User: The target is the small subunit of exodeoxyribonuclease 7 from Anaerolineaceae, or possibly one domain of it: MTKKTTAITQTPVEELSYEQAYAELDGIVALLEQEQTDLEATIGWFERGQALAKHCQQLLDQAELRIRTLGGELPEDKSDDV

The starting binder is this nanobody: QVQLVESGGGLVQAGGSLRLSCAASGSTSNLRVMGWYRQAPGKQRELVAVIIVGGSISYADSVEGRSTISSDNAKNTVYLQLSSLKPEDTAVYYCNAVVRKSDYSGERDDYWGQGTQVTVSS

Predicted structure:
């Protein structure tokens, strides 16, 4: 049986918004920078932090692609008479 | 600036329970981590429990199964429920908060409460 939390559950990384994932990742980094004595907890935080960072990067890549797609879909004859 | 005020400590018999509270006030919009640490006389301060924004929680092995950390974001308050208390749990319990200074800065501030005494008699 894994560790149980009470009223707060760990949301699957893939369900988090960029802002939520970034904020949680930022908190994990803060904890990892502190000197800690619990190796198992440190490993768990590191693993989740890696997943959050990957998720953040994926969301940024998707946003960049969407922005470039929208910019490339704008009619050029509206912005250029030549 | 963040102020942290702990409460709920006291004297309790072994096997008993206490709920500690830590109320945060001030510039709390960028809170990242809140947690509880404790320091017994002659020992180093140690982590008890931590809650990260987003809900990730971790407990020290020494209190696993006997403690529950929770938060009330509307009140900017974090609770630590301690149960099945042992004399070895006697310590000053400190609340800690880590706050990001700005959305565009990597800088963070650590804030600490003044502590609340928990004494467990056998």
């Amino acid at each position: 049986m894994t560790k149980k939390t009470t009223a707060i559950t760990q949301t699957p990384v893939e369900e988090l918004s960029y802002e939520q994932a970034y904020a949680e990742l930022d908190g994990i980094v803060a904890l990892l920078e502190q000197e800690q004595t619990d190796l198992e907890a440190t490993i768990g935080w590191f693993e989740r932090g890696q997943a959050l960072a990957k998720h953040c990067q994926q969301l940024l890549d998707q946003a960049e692609l969407r922005i470039r797609t929208l910019g490339g879909e704008l009619p050029e004859d509206k912005s250029d008479d030549v | 600036q963040v102020q942290l005020v702990e409460s709920g400590g006291g004297l309790v018999q072994a096997g008993g329970s206490l709920r500690l509270s830590c109320a945060a006030s001030g510039s709390t919009s960028n809170l990242r981590v809140m947690g509880w640490y404790r320091q017994a006389p002659g020992k180093q301060r140690e982590l008890v429990a931590v809650i990260i924004v987003g809900g990730s929680i971790s407990y020290a092995d020494s209190v696993e199964g006997r403690s529950t950390i929770s938060s009330d974001n509307a009140k900017n308050t974090v609770y630590l429920q301690l149960s099945s208390l042992k004399p070895e749990d006697t310590a000053v319990y400190y609340c800690n908060a880590v706050v990001r200074k700005s959305d565009y800065s990597g800088e963070r501030d650590d804030y600490w409460g003044q502590g609340t005494q928990v004494t467990v008699s056998s």

Where do they meet?

Reply: The site is largely helical. On the target, Gly27, Ile28, Leu31 and Trp45 offer nonpolar surface, bordered by acidic Glu24, Asp26 and Glu33 and by loop residues such as Gln10 and Gln34. The binder covers the nonpolar part with Val33, Val50 and Ile52, while its Arg32, Arg100 and Arg108 form salt bridges to target Asp26.

All structures and binding effects here are computed estimates, untested by experiment. Numbering is sequential along each chain, with no antibody scheme. Each variant is compared with the reference, meaning the best design so far.

User: What does I57Q do?

Reply: Predicted binding is essentially unchanged, so the starting design remains the reference. In the binder's CDR2, Ile57 rests against target Ile8, whereas Gln57 only grazes target Thr5, Thr6 and Trp45. That hydrophobic contact seems to be worth little.

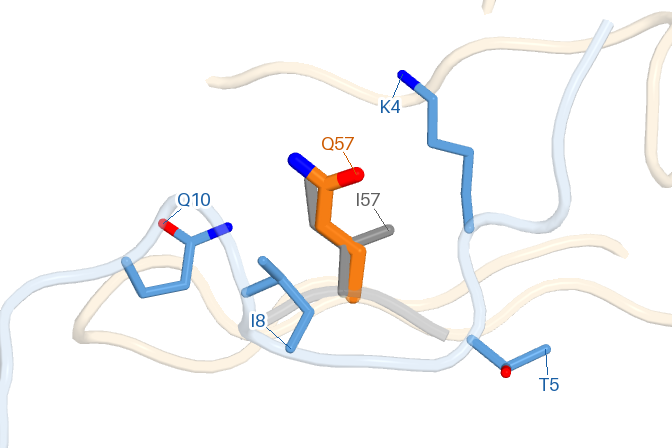
I57Q near target Lys4, Thr5, Ile8 and Gln10, with the old side chain gray, the new one orange and target residues blue. Each close-up shows one of several predicted models, with close polar atoms joined by dashes; some don't hold up in repeat predictions, and the text doesn't count them.

User: What about S56F together with R108H?

Reply: The modelled interface improves, and both substitutions enter the reference. In CDR2, Ser56 hydrogen-bonds to target Gln10 and Glu24, while Phe56 lays its ring against target Gln10 and Arg48. In CDR3, Arg108 gives up salt bridges to target Asp26 and Glu33; His108 hydrogen-bonds to Asp26 and stays against target Ala30.

Binder Leu47 and Ser58 also gain contacts with target Trp45, and binder Tyr37 bonds to target Gln36. Closer packing may outweigh the lost charge pairs, but neither substitution can be credited alone.

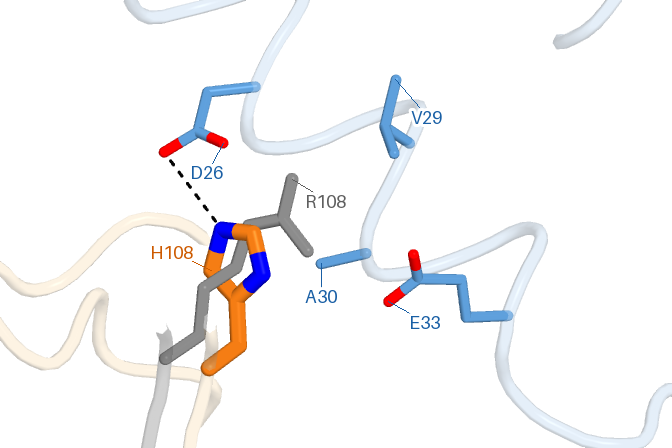
R108H beside target Asp26, Val29, Ala30 and Glu33.

User: And Y59F?

Reply: It is neither a better nor a poorer predicted binder, and Tyr59 stays. This CDR2 residue brushes target Thr6 as tyrosine and target Ala41 as phenylalanine, so its hydroxyl appears to matter little.

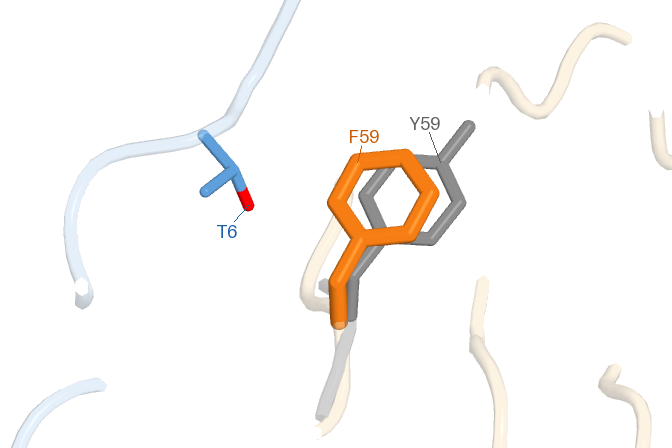
Y59F with target Thr6.

User: How does G54T fare?

Reply: It is predicted to stabilize the complex and is carried forward. Gly54, in CDR2, has no persistent contact. Thr54 fits against target Gln20 and Glu24 and hydrogen-bonds to the latter, as suits a small hydroxyl-bearing side chain beside a carboxylate. Binder Phe56 also reaches target Trp45. These gains apparently outweigh binder Arg32 and Val53 leaving target Ala23.

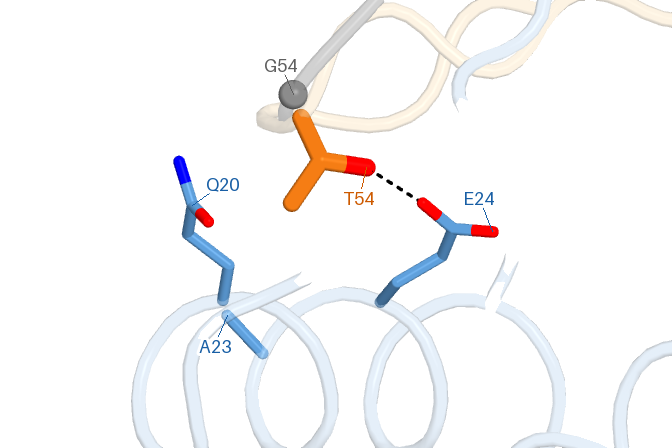
G54T next to target Gln20, Ala23 and Glu24.

User: What happens with V50F?

Reply: The modelled interaction gets weaker, so Val50 is kept. In the reference, this CDR2 valine sits on target Leu31. Phe50 touches target Trp45 as well, but the hydrogen bonds from binder Tyr37 to target Gln36 and binder Asn96 to target Gln34 disappear. The ring may be too bulky for this spot.

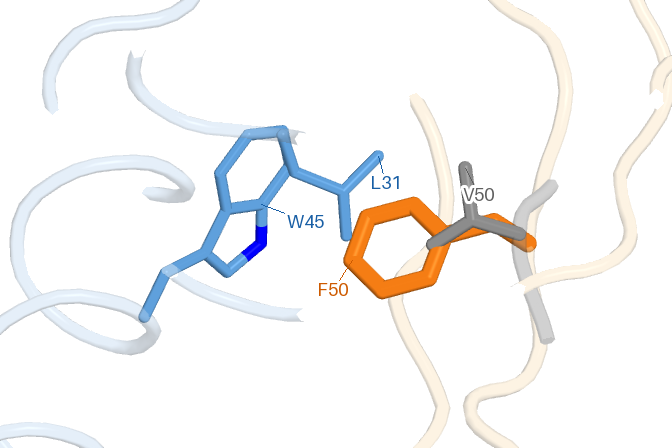
V50F with target Leu31 and Trp45.

User: And the pair R32E and R100Y?

Reply: Predicted binding is weaker, and neither is adopted. Arg32 in CDR1 and Arg100 in CDR3 both form salt bridges with target Asp26. Glu32 instead puts a negative charge beside it, while Tyr100 keeps contact with Asp26 but loses the charge pairing and the hydrogen bond to target Tyr22. Repulsion and lost attraction are both plausible causes, and this variant cannot separate them.

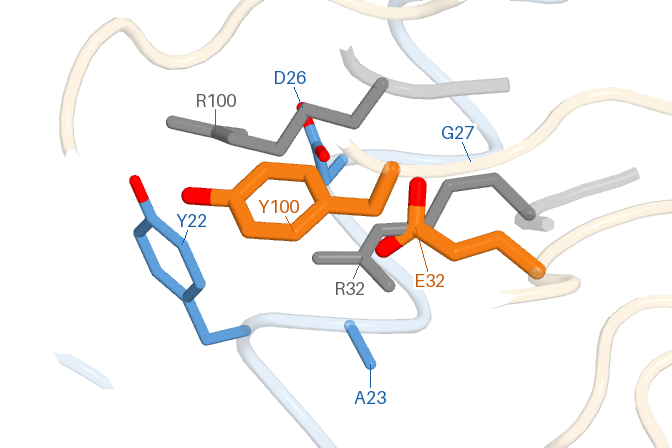
R32E and R100Y around target Tyr22, Ala23, Asp26 and Gly27.

User: What does F56R do?

Reply: The modelled interface deteriorates sharply, and the reference keeps Phe56. Its ring lies against target Gln10, Glu24, Trp45 and Arg48. Arg56 retains only Gln10 and Arg48, bringing positive charges together, and binder Ile52 pulls away from target Gly27 and Ile28. Repulsion probably compounds the loss of aromatic packing.

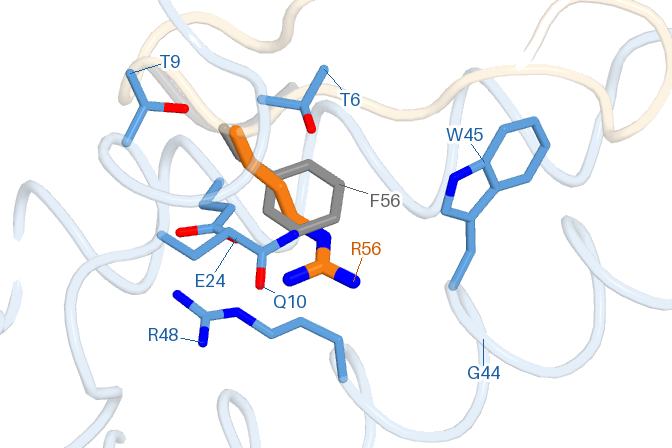
F56R among target Gln10, Glu24, Trp45 and Arg48.

User: How about V50I?

Reply: The modelled interaction is about as strong as before, so Val50 stays. Ile50 rests on target Leu31 just as valine does. The bonds to target Gln34 and Gln36 that vanish with Phe50 vanish here too, which suggests that their loss alone does not explain the phenylalanine result.

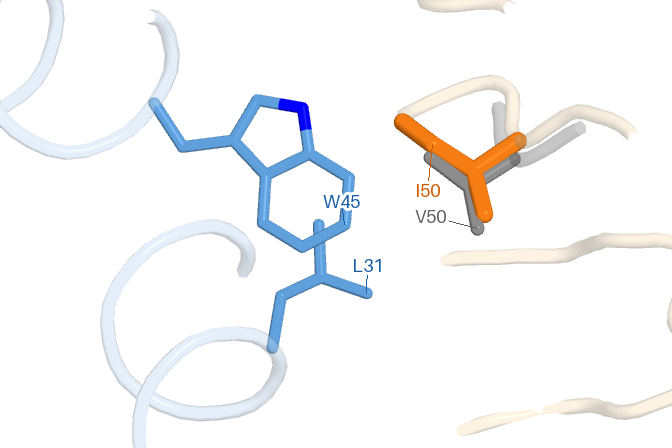
V50I with target Leu31 and Trp45.

User: And F56L?

Reply: This is a poorer predicted binder, and it is set aside. Leu56 keeps target Gln10 and Glu24 but lacks phenylalanine's contacts with target Trp45 and Arg48. Hydrophobicity alone seems insufficient: a flat ring can meet an indole and an arginine side chain in ways that leucine cannot.

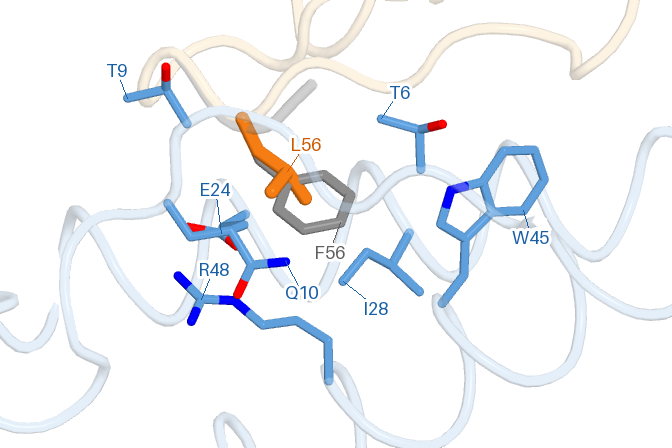
F56L near target Gln10, Glu24, Trp45 and Arg48.

User: What comes of H108Y?

Reply: Predicted binding barely moves, and His108 remains. Like histidine, Tyr108 hydrogen-bonds to target Asp26 and touches target Ala30. It adds a bond to the Asp26 backbone and reaches target Val29 and Glu33. However, binder Thr54 loses its bond to target Glu24, and binder Arg100 its bond to target Tyr22, so gains and losses may cancel.

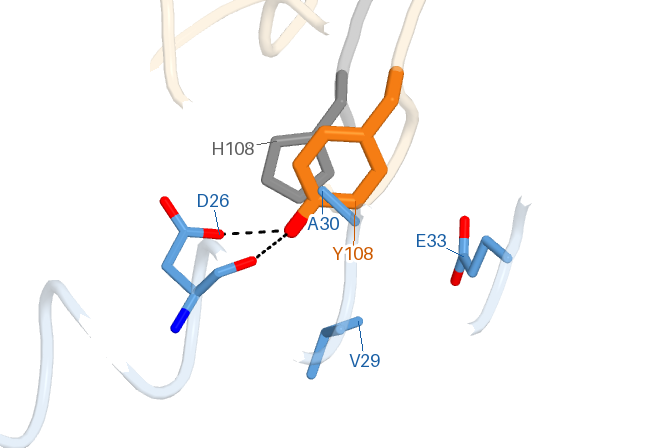
H108Y beside target Asp26, Val29, Ala30 and Glu33.

User: What about I57R?

Reply: Predicted binding is stronger, and Arg57 joins the reference. Ile57 by now only skims target Thr6 and Gln10. Arg57 lies against target Ile8 and uses its backbone to hydrogen-bond to target Gln10. No salt bridge appears, so the benefit may come from better seating against the target's N-terminal stretch.

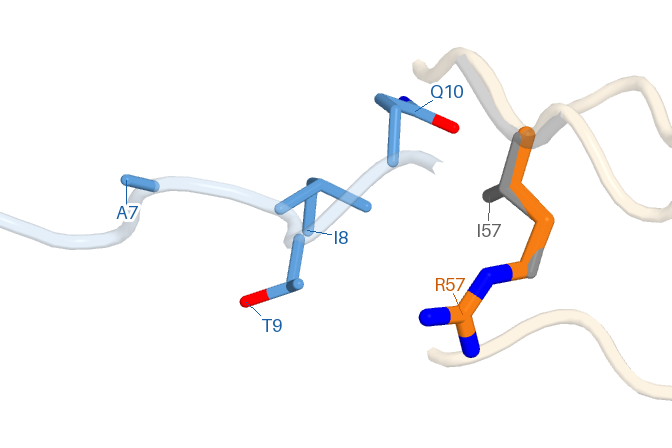
I57R alongside target Ala7, Ile8, Thr9 and Gln10.

User: And T54F with G55L?

Reply: Together they are predicted to destabilize the complex, so both are dropped. Thr54's packing on target Gln20 and bond to target Glu24 are lost, and Phe54 finds no lasting contact. Leu55 only brushes target Gln10, Thr11 and Leu16, little more than glycine does. Binder Phe56 also leaves target Trp45. Losing threonine is a likely cost, though replacing a flexible loop glycine could also contribute.

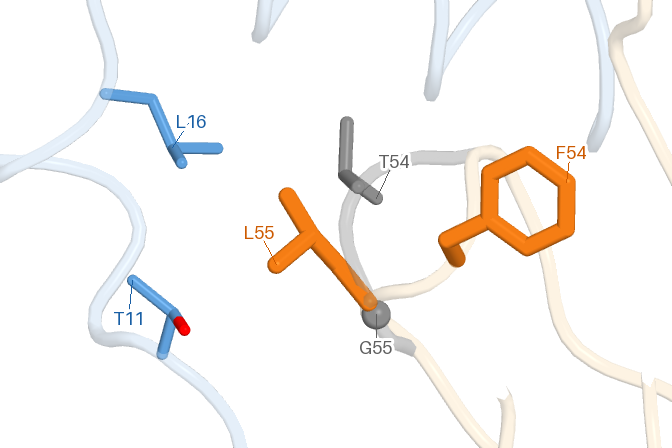
T54F and G55L near target Thr11 and Leu16, with the old binder superimposed on the new pose.

User: What does R32G do?

Reply: The modelled interface is about as good as before, and Arg32 is retained. Gly32 loses the salt bridge to target Asp26 and makes no stable contact. That bridge seems dispensable, perhaps because binder Arg100 and His108 still engage Asp26. This suggests that the earlier R32E and R100Y result reflects the added negative charge, the loss of Arg100, or both.

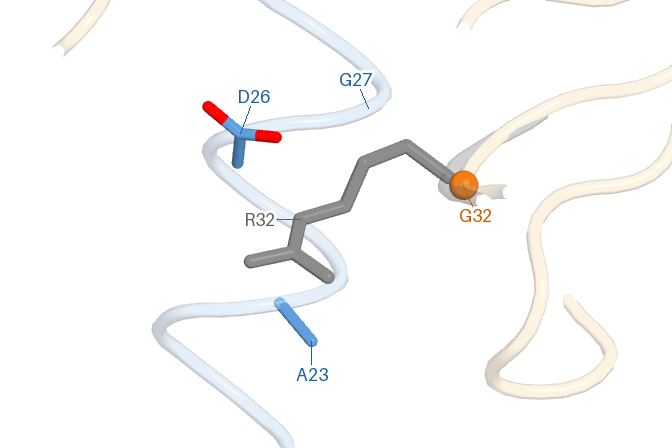
R32G with target Ala23, Asp26 and Gly27.

User: How does I52P fare?

Reply: The modelled interaction gets much weaker, so Ile52 stays. This CDR2 isoleucine spans target Glu24, Gly27, Ile28 and Leu31, while proline touches only Glu24. Binder Phe56 also loses target Glu24 and Trp45. Proline probably leaves the nonpolar patch poorly covered, and its constrained backbone, with no amide hydrogen, may distort CDR2.

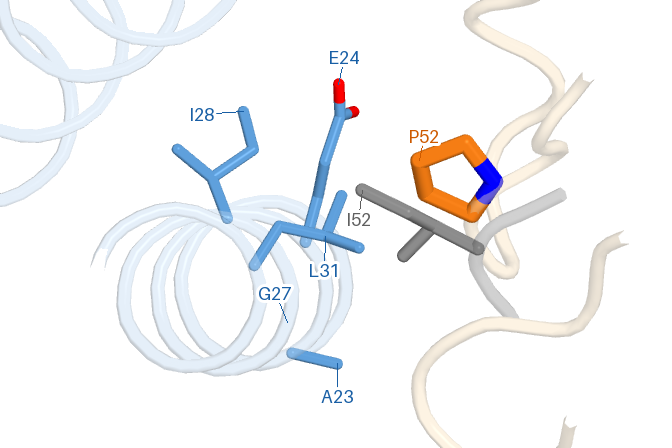
I52P against target Glu24, Gly27, Ile28 and Leu31.

User: What about V98I with D110R?

Reply: The result is a better predicted binder, and both CDR3 substitutions are carried forward. Val98 scarcely reaches target Ala30, whereas the longer Ile98 settles on it. Arg110 keeps Asp110's hydrogen bond to target Gln34, adding one to the Ala30 backbone and a salt bridge to target Glu33. Both changes suit this surface, but their shares are unknown. Binder Arg57 loses its contact with target Ile8.

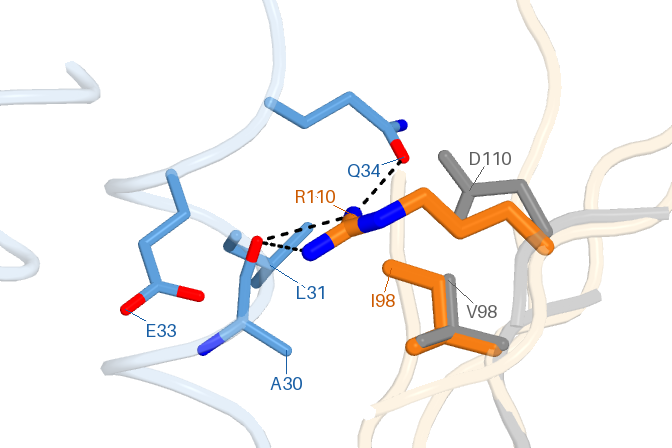
V98I and D110R near target Ala30, Leu31, Glu33 and Gln34.

User: And V50I with F56Y?

Reply: There is no appreciable change in predicted binding, and the reference stands. Ile50 matches valine's current contacts with target Leu31 and Trp45. Tyr56 keeps target Gln10, Glu24 and Arg48 but loses Trp45, and the bonds from binder Tyr37 to target Gln36 and binder Asn96 to target Gln34 drop out again. Since V50I alone is also neutral, tyrosine looks tolerated, so the ring may matter more than the Trp45 contact itself.

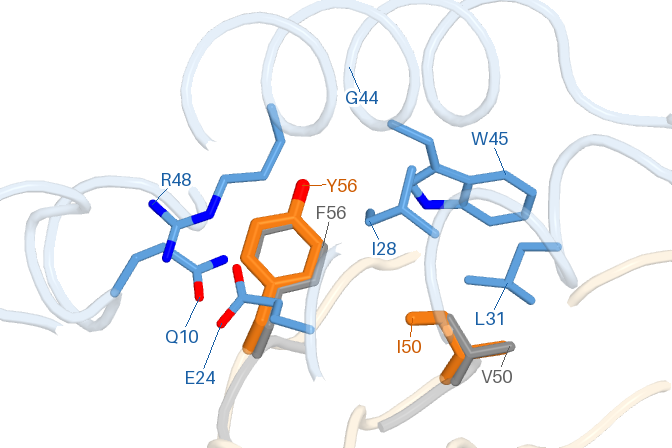
V50I and F56Y among target Gln10, Glu24, Leu31, Trp45 and Arg48.

User: What happens with R110Y?

Reply: The complex is predicted to be about equally stable, and Arg110 stays. Tyr110 keeps the hydrogen bond to the backbone of target Ala30, loses the salt bridge to target Glu33, and packs against target Gln34 instead of bonding to it. Binder Ile98 gains target Leu31. Positive charge therefore seems optional here, perhaps because packing compensates.

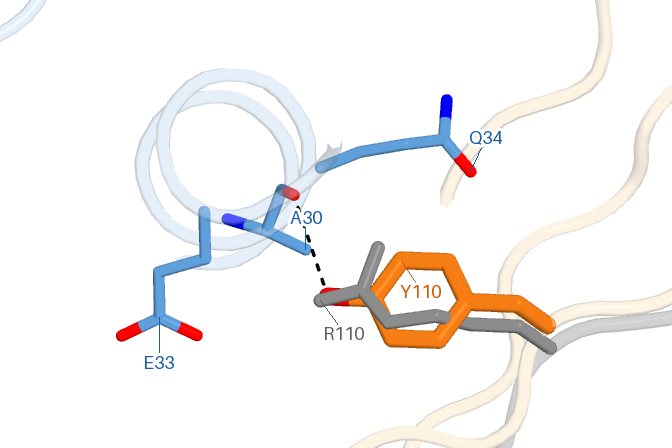
R110Y beside target Ala30, Glu33 and Gln34.

User: Which design comes out best overall?

Reply: The one carrying G54T, S56F, I57R, V98I, R108H and D110R. Its predicted binding is far stronger than the starting design's, and its interface is modelled with confidence.

Its sequence is: QVQLVESGGGLVQAGGSLRLSCAASGSTSNLRVMGWYRQAPGKQRELVAVIIVTGFRSYADSVEGRSTISSDNAKNTVYLQLSSLKPEDTAVYYCNAIVRKSDYSGEHDRYWGQGTQVTVSS

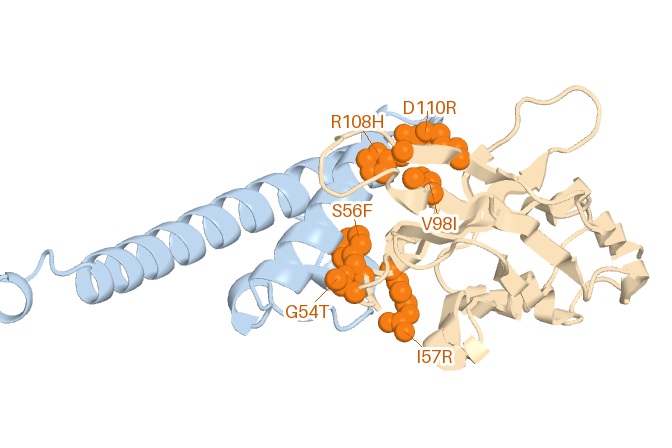
The final complex, with the target pale blue, the binder pale orange and side chains that differ from the start as orange spheres.

User: So what does this target want from a binder?

Reply: The predictions favor an interface built around CDR2. Binder position 52 suits a branched hydrophobic side chain, isoleucine here, over target Ile28 and Leu31, with valine or isoleucine at 50. Position 56 favors an aromatic ring near target Gln10, Glu24, Trp45 and Arg48. Threonine at 54 supplies a hydrogen bond to target Glu24, and arginine does better than isoleucine at 57.

In CDR3, the favored arrangement has Arg100 and histidine or tyrosine at 108 facing target Asp26, Ile98 on target Ala30, and arginine or tyrosine at 110 bonding to the Ala30 backbone. These preferences rest partly on paired substitutions. Binder Tyr59's hydroxyl and Arg32's salt bridge appear to matter little.

The predictions argue most strongly against proline at 52 and arginine at 56. They also disfavor leucine at 56, phenylalanine at 50, bulky residues at 54 and 55 together, and an acid at 32 combined with the loss of Arg100.